Q: The target is a C-type lectin domain-containing protein from the three-spined stickleback, possibly just one domain of it: MFRCSCYLLSTRDGSWENGRKDCRDQGADLVIIDSLEEQKFLSNFTTSRSWFGLSDKDIEGTWKWIDGTPLTAAYWYRDANVVEPNNEGGGSIEGEDCADIEPKPNPQYSWNDLSCNFALRWICEKLA

The starting binder is a nanobody: QVQLQESGGGLVQAGGSLRLSCAASGSVVSKAIITWYRQAPGKQREWVATMFIKRPIQYASSVEGRFTLSRDNAKNTVYLQMNSLKPEDTAVYYCNLLDEKGNYWGQGTQVTVSS

This is the structural model for those sequences.
């Protein structure tokens, strides 16, 4: 538990939409990451690549949180050769991509964009 | 059904090399995202490297320059070449295959690096 929120890591895999439905069926939604402190917590909390509440499904190239707010602070993977997001993760070239968090040693660069159809774990968040 | 078989682990002295294999059946490695993880006793599972379909391979900073992922499409196998091994690389190494049908794990292969 972090900052008056309860988090649940799923025990099964599914698409981003499947994950969101599961969270909402439990009275929660996919996690929104709104601070570096929360990002660091979730990077340690996750044990595998996991969906969270960020996508560009409404407008390609425009990333929005599930509450409709635009993305501002971001923790995309980057190094000298790679700048995320690039819409090529997982074989999806165009269309709808969703964000996932990988438990990596550097939590500031742990997000990737993948086709929303890939089967991953997901993280639900419910405000306490 | 998709099955993954890791192999190539063993005991090696520090500074040595091993090549791990992840052989897949029921899925095509060239159309999947392959990730290696490792887990030492009593520790959380740690990401090591990811081979994407069309993007550059990503490595954890602790292994970059020492570990190399490659793929043999004819054998439907992904390899993790591990050079300049250190005692802290000792762990069970797991192969993960992610495609649009599912998310699959192997049983792991033990790597032990002695000083």
């Amino acid at each position: 538990m972090f900052r008056c929120s309860c988090y649940l890591l799923s025990t099964r895999d599914g698409s981003w939409e499947n994950g969101r439905k599961d969270c909402r069926d439990q009275g929660a939604d996919l996690v929104i990451i709104d601070s570096l402190e929360e990002q660091k917590f979730l990077s340690n909390f996750t044990t595998s690549r996991s969906w969270f509440g960020l996508s560009d499904k409404d407008i390609e190239g425009t990333w929005k949180w599930i509450d409709g707010t635009p993305l501002t602070a971001a923790y995309w993977y980057r190094d000298a050769n790679v700048v995320e997001p690039n819409n090529e993760g997982g074989g999806s070239i165009e269309g709808e991509d969703c964000a996932d968090i990988e438990p990596k040693p550097n939590p500031q660069y742990s997000w990737n964009d993948l086709s929303c159809n890939f089967a991953l774990r997901w993280i639900c968040e419910k405000l306490a | 059904q998709v099955q993954l078989q890791e192999s190539g682990g063993g005991l090696v002295q520090a500074g040595g090399s091993l090549r791990l294999s992840c052989a897949a059946s029921g899925s095509v490695v060239s159309k999947a995202i392959i990730t290696w993880y490792r887990q030492a006793p009593g520790k959380q599972r740690e990401w090591v490297a990811t081979m994407f379909i069309k993007r550059p391979i990503q490595y954890a900073s602790s292994v970059e320059g020492r570990f190399t992922l490659s793929r043999d499409n004819a054998k439907n196998t992904v390899y993790l070449q591990m050079n300049s091994l250190k005692p802290e690389d000792t762990a069970v190494y797991y192969c993960n295959l992610l495609d649009e049908k599912g998310n699959y794990w192997g049983q792991g292969t033990q790597v032990t690096v002695s000083s």

Where does it sit?

A: Mostly on loops, plus the strand from Asn112 to Ser115. This site offers acidic Glu84 and Asp113 and hydrophobic Leu114, Phe118 and Leu120. Numbering is sequential along each chain, not an antibody scheme. All structures and outcomes here are computed, with no measurement behind them.

Q: Call the best design so far the parent. Its CDR1 Ile33 rests against target Gly90, Leu114 and Phe118, and framework Thr50 grazes target Arg49. What does I33Q with T50N do to binding?

A: It weakens predicted binding. No reliable pose emerges. Polar glutamine may suit that hydrophobic patch poorly, but either substitution could be responsible.

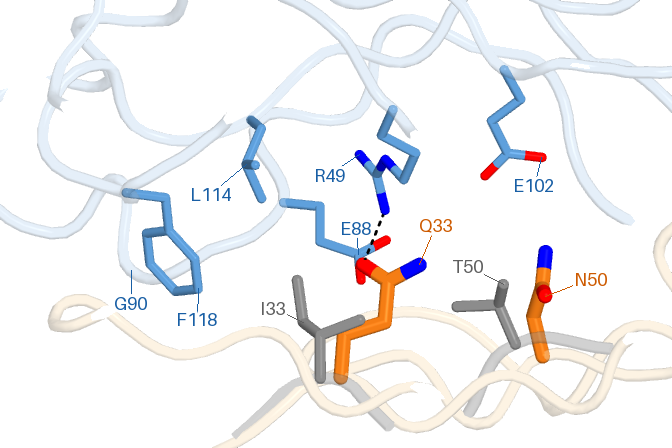
I33Q and T50N near target Arg49, Leu114 and Phe118, with old side chains gray, new ones orange and target residues blue. Only one of the repeated predictions is pictured each time, with dashes for its possible hydrogen bonds; only those that persist from model to model count as bonds in the text.

Q: CDR2 Phe52 brushes target Arg49, Asn112 and Leu114, while CDR3 Glu100 lies against target Phe118. If F52Y and E100R were made, would binding suffer?

A: Yes, it is predicted to suffer. The binder's placement is uncertain, and the added hydroxyl cannot be judged separately from the charge reversal.

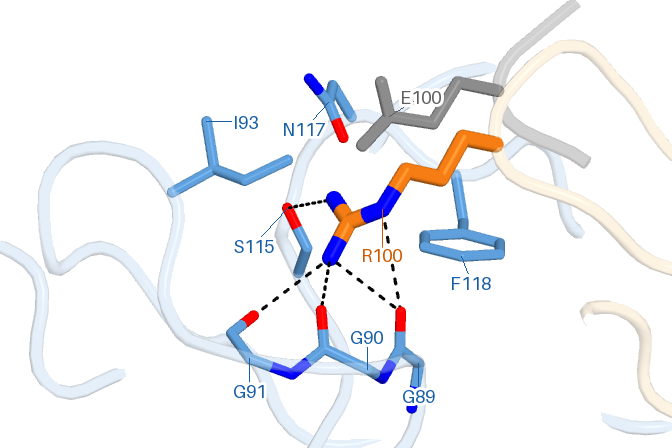
E100R near target Ser115, Asn117 and Phe118.

Q: CDR3 Gly102 just reaches target Ala119. Suppose someone swapped in G102A. Would that be an upgrade?

A: No, the prediction is more of a wash, so the parent stays. A methyl group seems tolerable, though its contacts are unresolved.

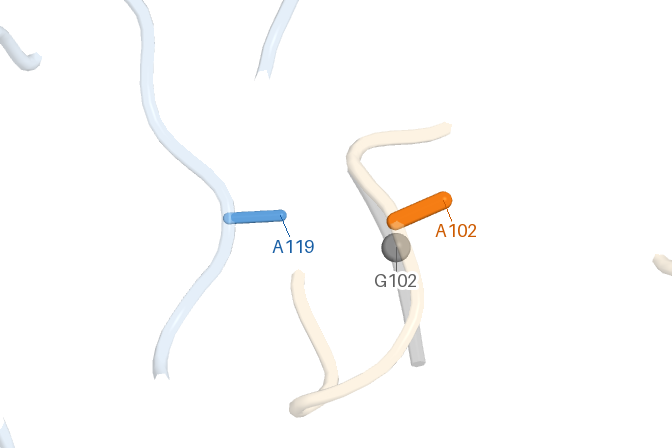
G102A near target Ala119.

Q: In CDR2, Phe52 has those faint contacts, and Lys54 skims target Glu88 and Ile93. What does F52H with K54S do?

A: It weakens modelled binding and leaves no dependable pose. A more polar ring or the loss of positive charge near target Glu88 might explain it.

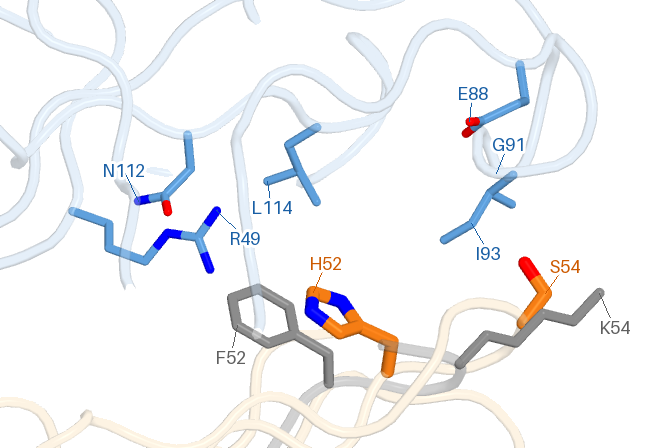
F52H and K54S near target Arg49, Glu88, Ile93 and Leu114.

Q: CDR2 Arg55 forms salt bridges with target Glu84 and Asp113, hydrogen-bonds to Asn86 and the Asp113 backbone, and lies along Glu88 and Gly89. Would binding suffer with R55W?

A: Yes, computed binding suffers. Tryptophan cannot be placed with confidence, but a bulky neutral ring is presumably a poor replacement for a cation between carboxylates.

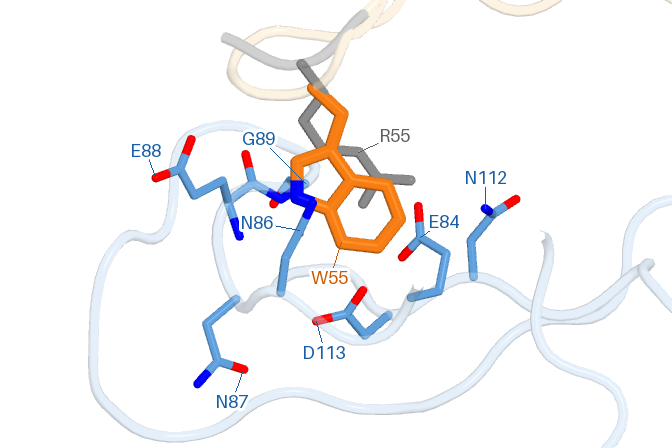
R55W laid onto the parent's pose, near target Glu84, Asn86 and Asp113.

Q: In CDR3, Leu98 presses on target Phe118, Ala119 and Leu120, and Asp99 grazes Phe118 and Ala119. Would L98I with D99W be an upgrade?

A: Yes, a predicted upgrade, and this design becomes the parent. Ile98 meets target Phe118 and Leu120, while Trp99 still makes only glancing contact. Binder Phe52 now settles against target Arg49, Asn112 and Leu114. The pair may improve how the whole binder seats, though this design isolates neither substitution.

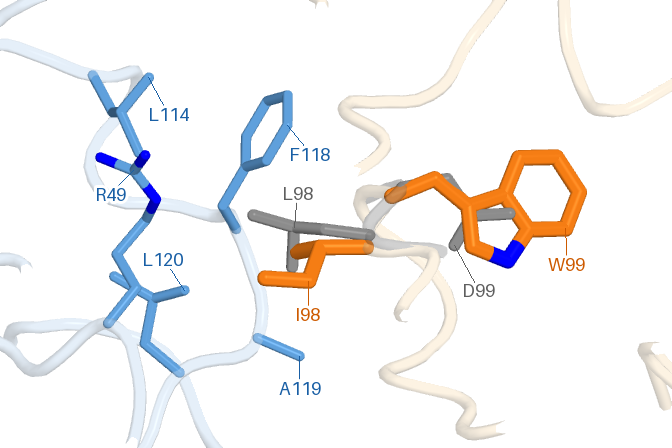
L98I and D99W near target Phe118, Ala119 and Leu120.

Q: Binder Glu100 now lies against target Asn117 and Phe118. What does E100K do to binding?

A: It greatly weakens predicted binding, with no trustworthy pose. Together with the earlier design containing E100R, this suggests positive charge is unwelcome here, although glutamate has no salt bridge to account for that.

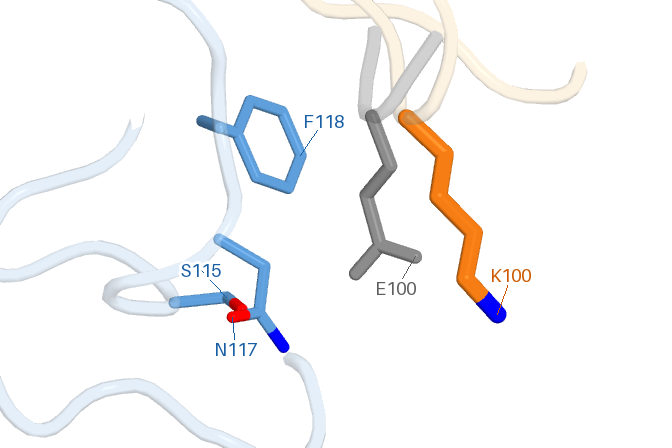
E100K laid onto the parent's pose, near target Ser115, Asn117 and Phe118.

Q: CDR2 Gln58 touches target Tyr77 and hydrogen-bonds to Lys104 and Asn112. CDR3 Asn103 hydrogen-bonds to target Asp13 and the Ala119 backbone. If Q58V and N103H were made, would binding suffer?

A: Yes, severely in the prediction. The new contacts are uncertain. Valine cannot make glutamine's side-chain hydrogen bonds, and histidine may not match asparagine's geometry, so either could contribute.

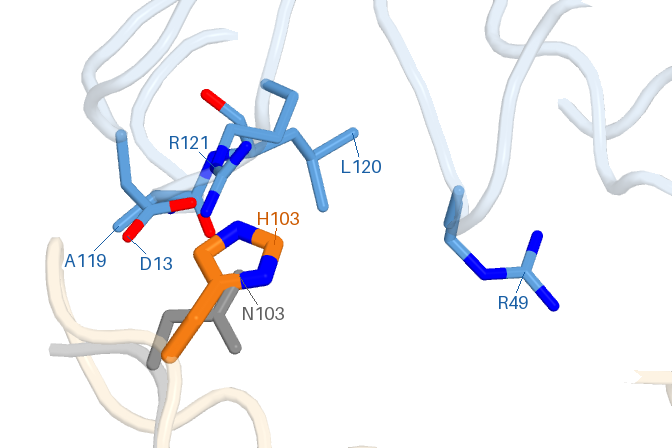
N103H laid onto the parent's pose, near target Asp13 and Ala119.

Q: Binder Arg55 still pairs with target Glu84 and Asp113, and binder Gly102 skims target Ala119. Suppose someone swapped in R55K and G102Q. An upgrade?

A: No, a large predicted downgrade, without a settled pose. Lysine keeps the charge with less reach, while glutamine adds bulk and restricts the backbone. This design cannot show which matters.

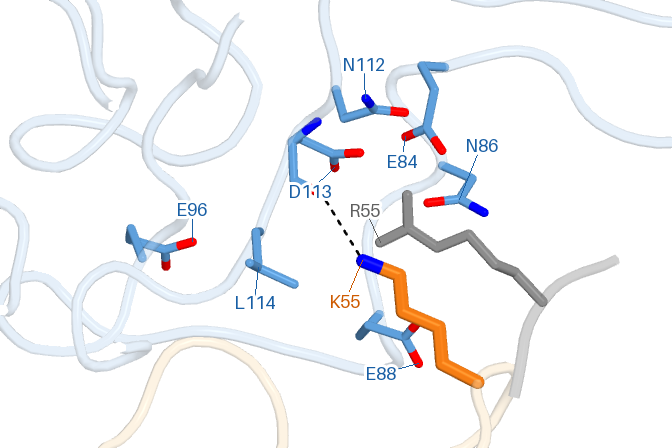
R55K near target Glu84, Asn86 and Asp113.

Q: Framework Thr50 hydrogen-bonds to target Arg49 in this parent. What does T50V do?

A: Nothing notable; predicted binding holds steady, and threonine stays. Similarly sized valine only brushes Arg49, while binder Gln44 gains a hydrogen bond to the target's Asn44 backbone. The hydroxyl seems dispensable, or its loss is offset.

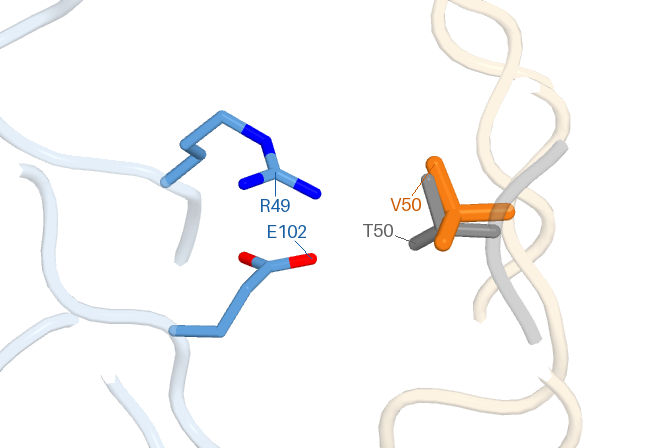
T50V near target Arg49 and Glu102.

Q: CDR1 Ala32 has no consistent target contact, while binder Arg55 holds target Glu84 and Asp113. If A32S and R55K were made, would binding suffer?

A: No, it is actually predicted to improve, and both enter the parent. Ser32 also lacks a steady contact. Lys55 keeps the salt bridges and the bond to the Asp113 backbone, and fits closely against target Glu84, Gly89 and Asp113. Binder Trp47 gains contact with target Tyr77, though other contacts go, including binder Gln58's bond to target Lys104.

Lysine may fit better, or serine may act indirectly. Since lysine is compatible here, the earlier loss probably involves G102Q.

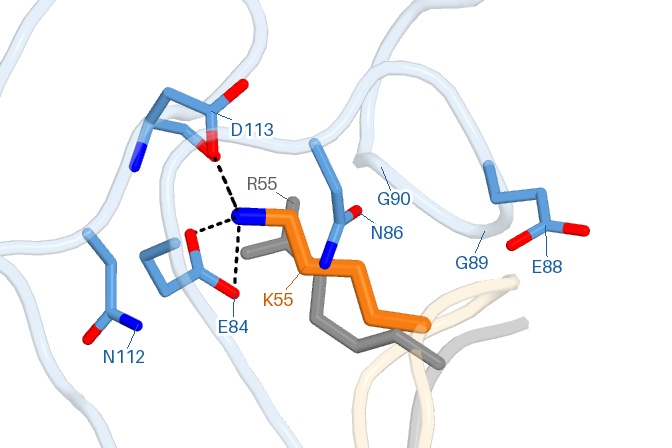
R55K near target Glu84, Gly89 and Asp113.

Q: Binder Glu100 now leans only on target Asn117. Would E100D be an upgrade?

A: No, a computed wash, and it is not kept. Aspartate still reaches Asn117, and binder Trp47 picks up target Pro105. Charge seems to matter more than length here.

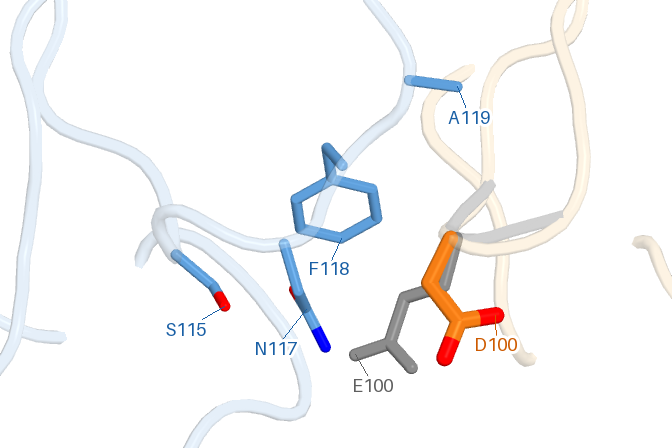
E100D near target Asn117 and Phe118.

Q: Binder Gln58 touches target Tyr77 and now hydrogen-bonds to Glu84 and Asn112. What does Q58W do?

A: It sharply weakens modelled binding. Tryptophan touches the same residues but loses the hydrogen bonds. Despite some gains elsewhere, binder Phe52 loses its packing against target Leu114, as does binder Lys55 against target Asp113. The ring probably disrupts a polar network and unsettles its neighbors.

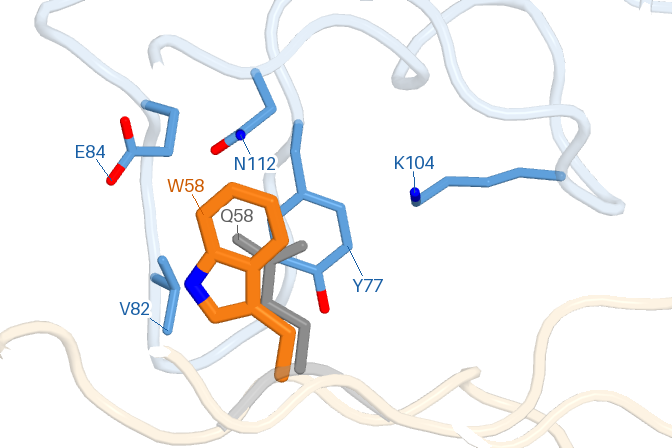
Q58W near target Tyr77, Glu84 and Asn112.

Q: Binder Trp99 shares a backbone-to-backbone hydrogen bond with target Ala119. If W99D restored the starting residue, would binding suffer?

A: No, it is expected to hold steady, and the parent keeps tryptophan. That bond survives, though binder Lys55 leaves target Gly89 and binder Asn103 loses its own bond to Ala119. The ring appears unnecessary, hinting that L98I drives the earlier gain, albeit in a different background.

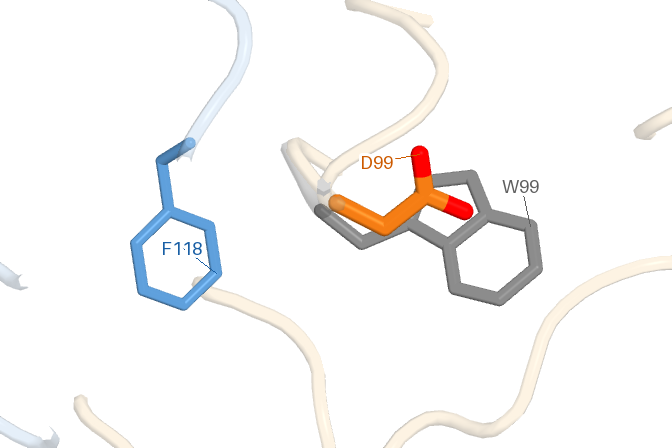
W99D near target Phe118.

Q: CDR2 Ile53 rests on target Phe118, and binder Trp99 has that backbone bond. Suppose someone swapped in I53V and W99M. Would that be an upgrade?

A: No, predicted binding is about the same, so neither is kept. Smaller Val53 scarcely reaches Phe118, Met99 retains the backbone bond, and binder Lys55 gains a hydrogen bond to target Asn86. Position 99 again seems to work through its main chain.

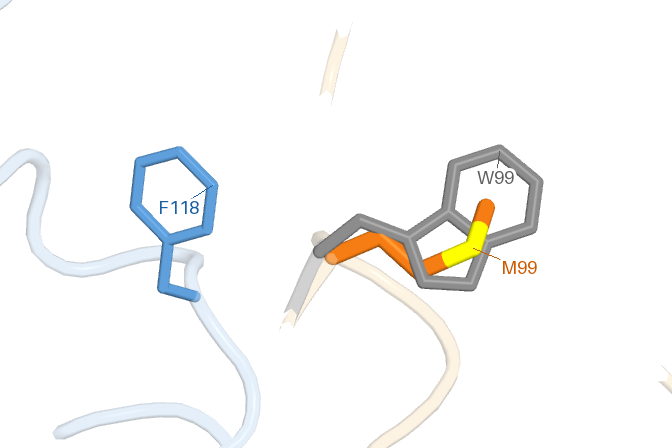
W99M near target Phe118.

Q: With binder Ile53 still against target Phe118, what does I53P do?

A: It strengthens predicted binding and is carried forward. Proline keeps the Phe118 contact, while binder Trp47 parts from target Tyr77. The contacts do not explain the gain; proline may hold CDR2 in a suitable shape.

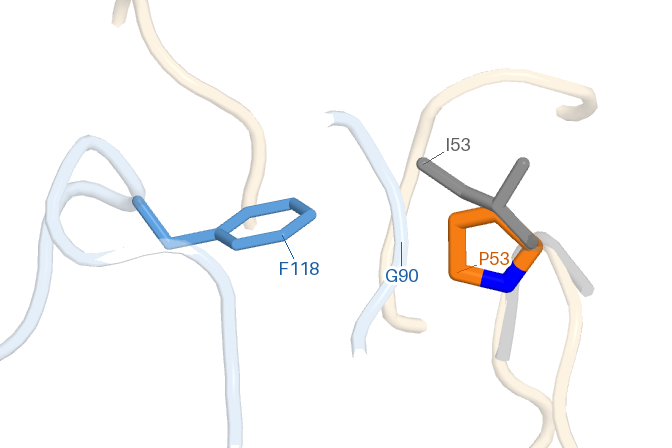
I53P near target Gly90 and Phe118.

Q: Which design is best overall?

A: The one carrying A32S, I53P, R55K, L98I and D99W. It has a confidently modelled interface and is predicted to bind far better than the start: QVQLQESGGGLVQAGGSLRLSCAASGSVVSKSIITWYRQAPGKQREWVATMFPKKPIQYASSVEGRFTLSRDNAKNTVYLQMNSLKPEDTAVYYCNLIWEKGNYWGQGTQVTVSS

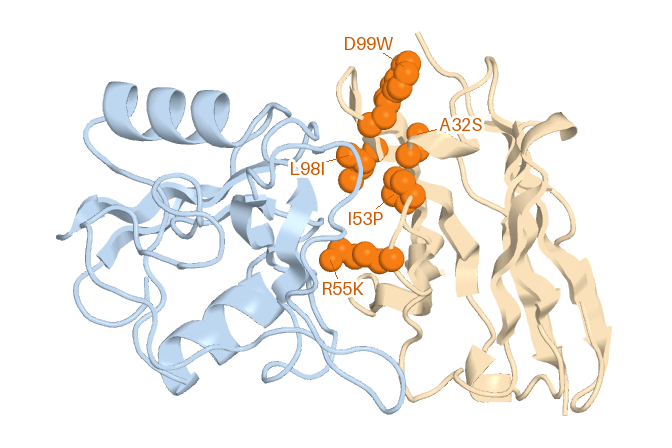
The final complex, with the target pale blue, the binder pale orange and side chains that differ from the start as orange spheres.

Q: What does this target want from a binder?

A: The predictions favor a cation at binder position 55 for target Glu84 and Asp113, and hydrogen-bonding glutamine at 58 for target Asn112. They favor hydrophobic binder residues over target Leu114, Phe118 and Leu120: Ile33, Phe52, Ile98 and Pro53, of which only proline is supported by a lone substitution. They also favor an acidic residue at binder position 100 and, less certainly, asparagine at 103 for target Asp13 and a small residue at 102.

Binder position 99 accepts varied side chains, and 50 tolerates valine. The predictions argue most clearly against tryptophan at 55 or 58 and lysine at 100.